# Side-chain changes in a minibinder against a bacterial M24 peptidase domain

A phenylalanine projecting from a β-strand marked the centre of the binding site on the target, a bacterial Peptidase M24 domain-containing protein. A 66-residue minibinder was modelled with a strand and a helix meeting over this ring. All structures and binding outcomes described here came from computer prediction, and none was measured.

Target sequence: MRAFRTLHLEFAGVYRHYHACLMRTIVIGDPSPLQIAMHGACAEAMAACVDVVRPGQNLGTVFDAHARILDKAGFRDHRMNACGYSLGATFTPTWMDYPMFYHGNSEEIQPGMVLFLHMILMNSKDATAMTLGQTVRVVDSGAVPLSRHSLDLIVRA

Starting binder sequence: SSILILRVDTPEASLVINATANEPDLDFAGLTDDGLQEIKQSMADTTLRVMGVTVEPSDFEPEVRN

The two are predicted to dock like this:
Amino acid sequence: MRAFRTLHLEFAGVYRHYHACLMRTIVIGDPSPLQIAMHGACAEAMAACVDVVRPGQNLGTVFDAHARILDKAGFRDHRMNACGYSLGATFTPTWMDYPMFYHGNSEEIQPGMVLFLHMILMNSKDATAMTLGQTVRVVDSGAVPLSRHSLDLIVRA
Amino acid sequence: SSILILRVDTPEASLVINATANEPDLDFAGLTDDGLQEIKQSMADTTLRVMGVTVEPSDFEPEVRN
């Protein structure tokens, strides 16, 4: 038996000439029905967030897209009160220096912004969590993910 | 629970990976050599999958924080 069954990873570094963050959850062995449901909800929420990221929208709209999907899936009590933050020119911005994507944030999205979107579910009752995060760059037509790799749940034997 | 930090700084990649586990009593300082190697292999495979960057498991420098 392996010592652990689920890892939550936060990647940070230089990727394709940008400072970027990524989050993935890795399940070792068969994922539980709850893990499958949590990941499916996070993936749908991520897609909804990416769809609304464009110049002229505000950061609160991104949060609302995230919250609507996770709440509909039954995860209102398990989601975070923010679904991302902007990244500066360096990888390690201070916690006070950049806007988080929270309900009602009226800060406008601008071309050239680099946004880390994260879908995080925490379930202490069932001792489990799910994470899915990616970095996007804002262009005139919307959001361009820095990684083109799949958002599928990572399962290892 | 503890945090496992895996660092890579090669000509091809400069990365930090912070890992936590669901198991609330898991202490990464107590991992066997085989357990740590399994994590390094998973991280190398994951880095290739999600970033398209090839890293050997032996390139990871581990650190445990509590």

In the starting design, V16, N18 and T20 of the binder's second strand, followed by loop residue N22, formed backbone hydrogen bonds with target A12, E10, H8 and T6, respectively. Binder I17, T46, V50 and M51 surrounded the central phenylalanine, target F11. The binder's loop lay against target F4, while E38 and D45 of its helix formed salt bridges with target R2 and R156.

Each mutant was made from the best binder available at that point, called the working design, and compared with it.

## 1. A19I

With A19I introduced, the predicted affinity of the binder for the target rose sharply. Alanine, on the binder's pairing strand, had only grazed target H8 and L9, whereas isoleucine packed against target L7 and L9. The larger side chain probably filled a hydrophobic gap, and its β-branched shape suits a strand. Several neighbouring contacts also shifted. A19I entered the working design.

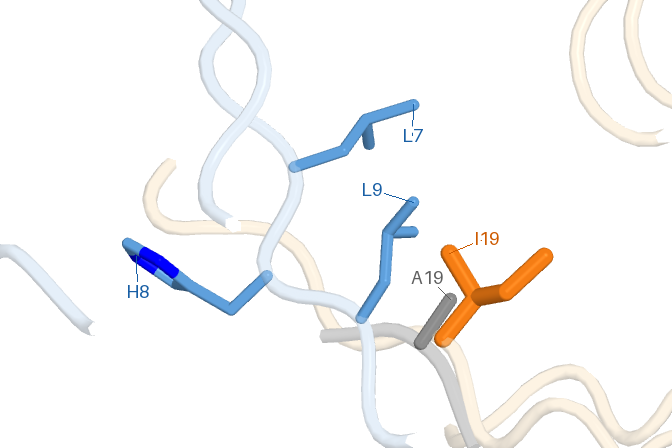
The A19I change near target L7, H8 and L9, with the old side chain in gray, the new one in orange and target residues in blue. These views use one predicted model apiece and draw its polar contacts as dashes; the text follows the consensus of the predictions, so the two can differ.

## 2. T47W

Against the working design, T47W was predicted to bind far more weakly. Threonine at this helix position had made only marginal contact with target F11. The mutant could not be placed reliably on the target, so the cause remained uncertain, but an indole ring may have been too bulky to let the helix settle. T47 was retained.

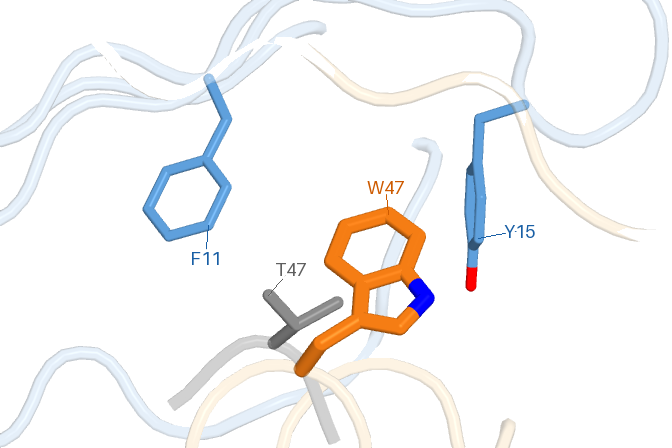
The T47W mutant laid onto the earlier design's pose, near target F11 and Y15.

## 3. T46W

The computed effect of T46W on binding was strongly negative. In the working design, this helix threonine hydrogen-bonded to target R156; with tryptophan, no dependable binding arrangement emerged. Because position 46 already faced the target closely, crowding was a plausible explanation. The change was discarded.

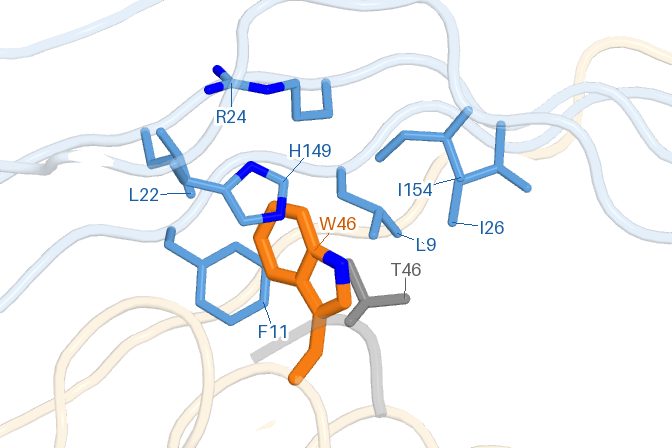
The T46W change among target L9, F11, L22, R24, I26, H149 and I154.

## 4. E23D

With E23D in the binder's loop, predicted affinity fell. Glutamate had rested against target R5 and hydrogen-bonded to the backbone of target T6, but aspartate made no persistent contact. Since both carry a negative charge, the loss probably reflected the shorter reach of aspartate. E23 stayed.

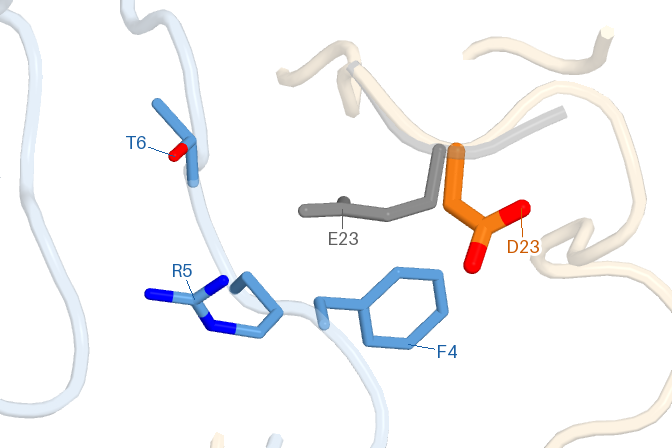
The E23D change beside target F4, R5 and T6.

## 5. I17N

Relative to the working design, I17N gave much weaker predicted binding. Isoleucine on the pairing strand had packed against target F11, and the mutant yielded no trustworthy model of the complex. Asparagine presumably made a poor partner for the aromatic ring, because burying an amide without hydrogen-bond partners is costly. The working design kept I17.

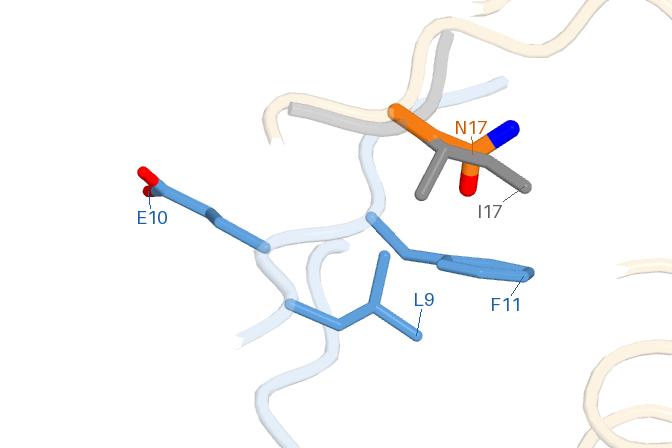
The I17N change opposite target L9, E10 and F11.

## 6. S42I

When S42I was computed, the outcome was positive for binding. The helix serine had made a backbone hydrogen bond with target R156, whereas isoleucine packed against that residue. Arginine has a nonpolar stem beneath its charged tip, which may explain why a hydrophobic neighbour suited it. Elsewhere, binder N22 gained hydrogen bonds to target T6 and T128, although other loop contacts were lost. S42I was carried forward alongside A19I.

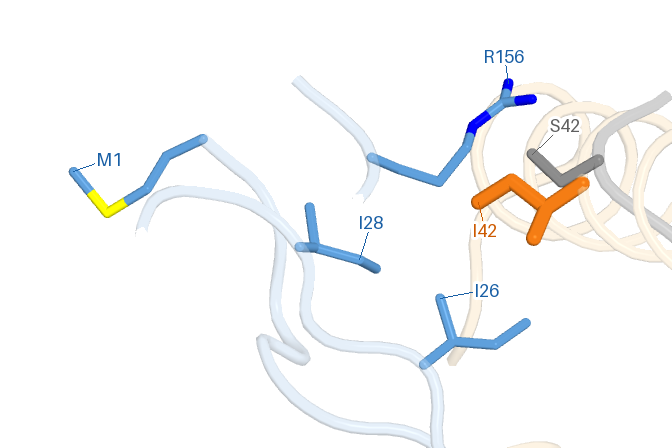
The S42I change with target M1, I26, I28 and R156.

## 7. A21L

With A21L introduced, the modelled affinity dropped. Alanine, at the end of the pairing strand, had only brushed target T6, L7 and H8. Leucine reached target F4, but the adjacent binder N22 lost its backbone pairing and packing with target T6, as well as its hydrogen bond to target T128. The added bulk apparently disturbed the end of the strand, at a cost that the new contacts did not repay. A21 was kept.

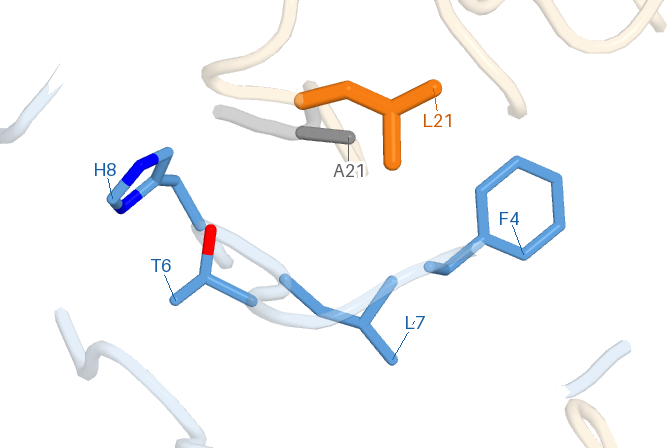
The A21L change near target F4, T6, L7 and H8.

## 8. V16L

V16L and the working design were about equivalent in predicted binding. Both valine and leucine paired with target A12 through the backbone, an interaction that either side chain could evidently support. Binder M51 gained packing with target F11 and lost its hydrogen bond to target Y15, without a clear net effect. The change was not adopted.

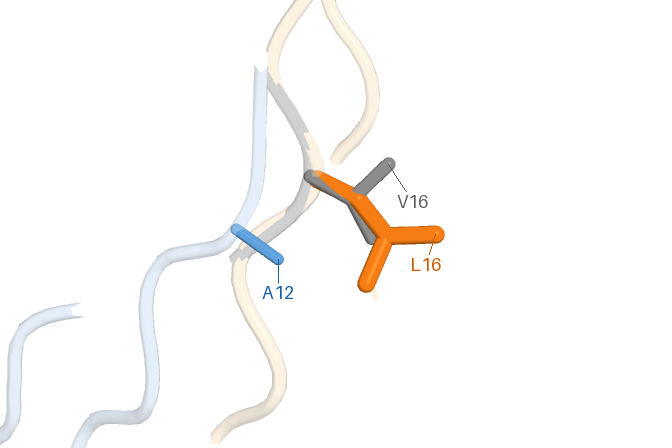
The V16L change opposite target A12.

## 9. M43T

The computed outcome for M43T was favorable for binding. Threonine, in the binder's helix, packed against target L9 just as methionine had. The differences appeared nearby, where binder I17, I39 and I42 gained packing with target L9, L7 and I26, respectively. The smaller side chain may have allowed its neighbours to sit closer to the target's sheet. The working design became A19I/S42I/M43T.

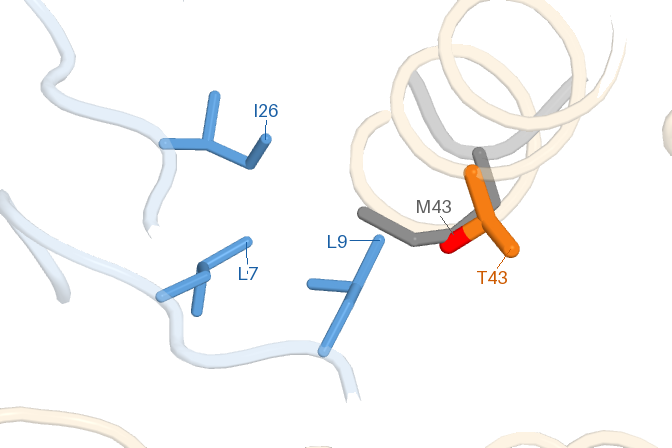
The M43T change beside target L7, L9 and I26.

## 10. N22Q

With N22Q in place, predicted affinity held steady. Glutamine preserved this loop position's backbone pairing with target T6 and its hydrogen bond to the backbone of target A129. It gave up side-chain hydrogen bonds to target T6, H8 and T128 while adding packing against target A127. Those polar contacts perhaps contributed little, as is common where water competes for them. N22 remained.

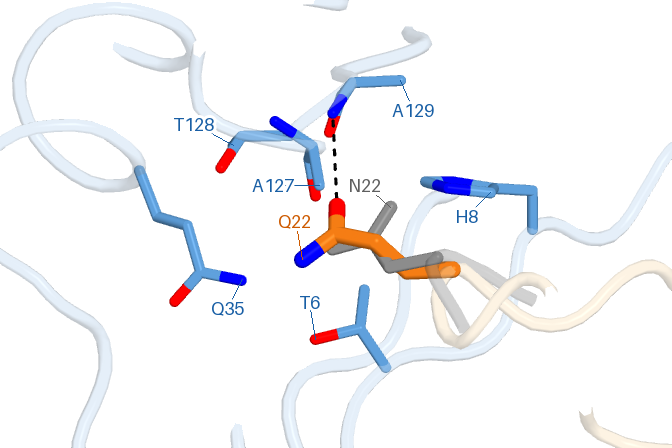
The N22Q change among target T6, H8, Q35, A127, T128 and A129.

## 11. N22S

Compared with the working design, N22S was predicted to bind about equally well. Serine retained the backbone pairing and packing with target T6 and the hydrogen bond to target H8, but no longer reached target T128 or A129. This suggested that the main chain mattered more here than the side chain's length. The working design was unchanged.

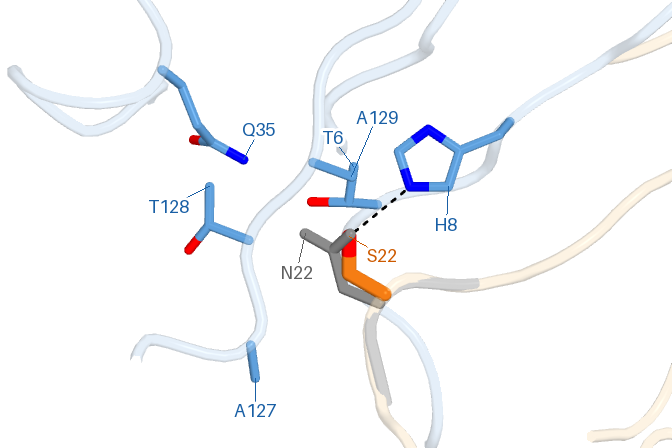
The N22S change with target T6, H8, Q35, A127, T128 and A129.

## 12. I19L

Computation gave I19L a negative outcome for binding. Isoleucine had spanned target L7 and L9 from the pairing strand, whereas leucine contacted only L9. In the binder's helix, I39, I42 and T43 also lost packing with target L7, I28 and L9, respectively. Because leucine and isoleucine are isomers, the result pointed to shape, and probably β-branching, as important at this position. I19 was retained.

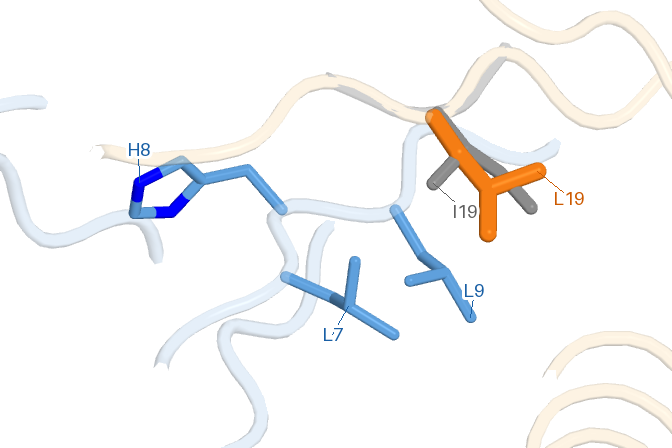
The I19L change opposite target L7, H8 and L9.

## 13. E23N

With E23N introduced, the binder's expected affinity declined. In the current working design, the loop glutamate packed against target F4 and hydrogen-bonded to the backbone of target R5. Asparagine bonded instead to the backbone of target A3, and binder N22 lost its backbone pairing with target T6. Together with E23D, this suggested that a shorter side chain served poorly whether or not it was charged. The change was set aside.

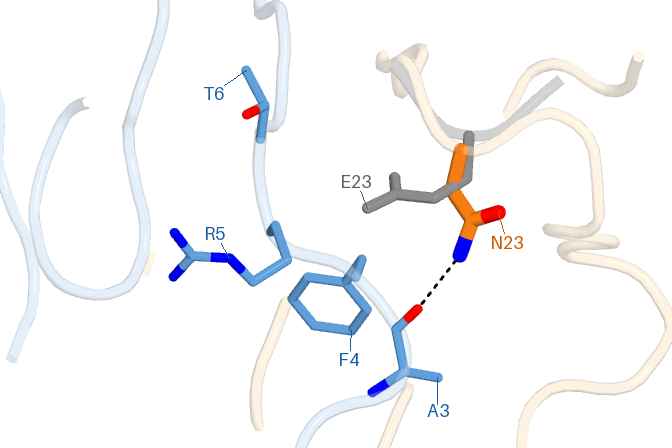
The E23N change beside target A3, F4, R5 and T6.

## 14. I42N

Against the working design, I42N was weaker in predicted binding. Isoleucine had packed from the helix against target I26, I28 and R156, while asparagine offered only a hydrogen bond to R156. The pairing of binder N22 with target T6 also disappeared. Like the original serine, asparagine seemed too polar for this largely hydrophobic patch. I42 stayed.

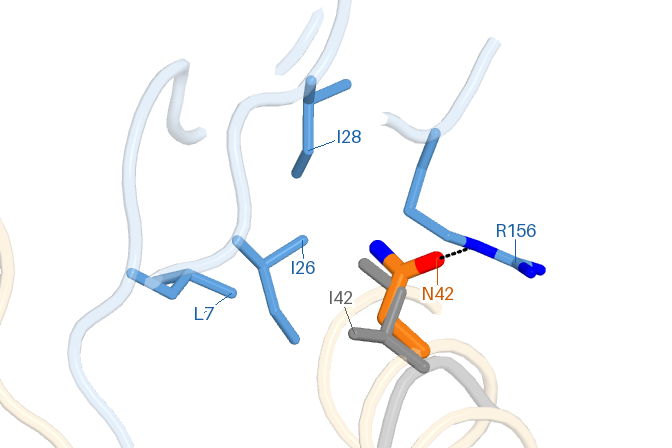
The I42N change near target L7, I26, I28 and R156.

## 15. N22D

The computed outcome for N22D was essentially flat. Aspartate maintained the backbone pairing with target T6 and hydrogen bonds to target H8 and the A129 backbone, while losing the side-chain bonds to target T6 and T128. This loop position thus appeared to tolerate a negative charge as well as differences in length. With no predicted gain in binding, asparagine was kept.

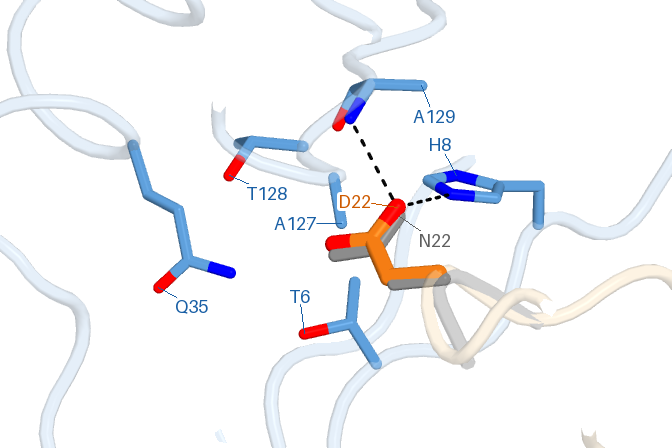
The N22D change among target T6, H8, Q35, A127, T128 and A129.

## 16. I17F

With I17F on the pairing strand, predicted affinity decreased. Isoleucine had touched both target L9 and F11, but phenylalanine contacted only F11, and binder T46 lost its own packing against that ring. Hydrophobicity alone was apparently insufficient, and a flat aromatic group may have fitted less well between strand and helix. The change was not carried forward.

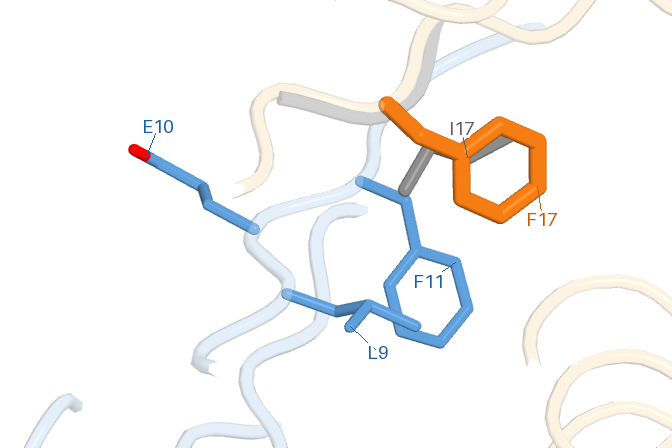
The I17F change opposite target L9, E10 and F11.

## 17. D45E

D45E was roughly equivalent to the working design in modelled binding. Both acidic residues formed a salt bridge from the helix to target R156, whose flexible side chain could probably accommodate either length. D45 was retained.

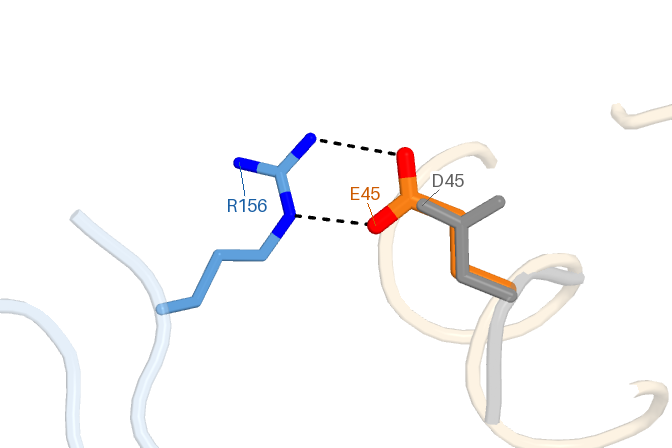
The D45E change beside target R156.

## The final design and the target's preferences

The best design overall was A19I/S42I/M43T, which was predicted to bind far more strongly than the starting binder and had a confidently modelled interface.

Final binder sequence: SSILILRVDTPEASLVINITANEPDLDFAGLTDDGLQEIKQITADTTLRVMGVTVEPSDFEPEVRN

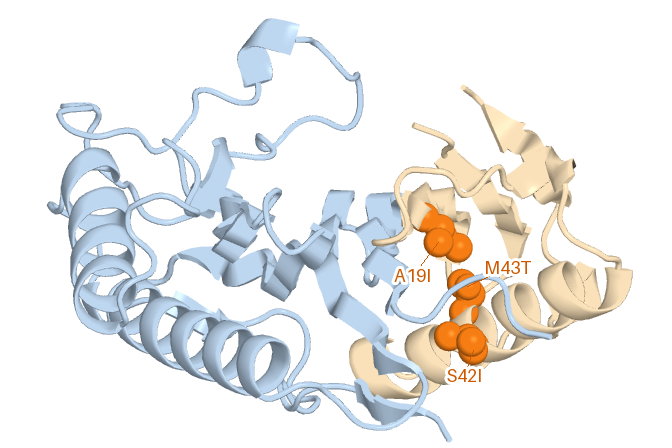
The whole final complex, with the target in pale blue, the binder in pale orange and the side chains that differ from the start as orange spheres.

The predictions favored a binder strand paired along the target's backbone from T6 to V14, with isoleucines at binder positions 17 and 19 covering target L7, L9 and F11. On the binder's helix, they favored hydrophobic isoleucine at 42, facing target I26, I28 and R156, and compact threonine over methionine at 43. In the loop, the long glutamate at 23 was preferred for reaching target F4 and the nearby backbone.

Other binder positions were more permissive. Position 16 accepted valine or leucine, 45 accepted either acid, and 22 accepted every polar residue tried, each preserving the backbone pairing with target T6.

The predictions argued most strongly against tryptophan at binder position 46 or 47 and asparagine at 17. They also disfavored alanine or leucine at 19, phenylalanine at 17, leucine at 21, shorter side chains at 23 and small polar ones at 42. Overall, the target favored, in these models, closely fitted aliphatic side chains beside an undisturbed strand pairing.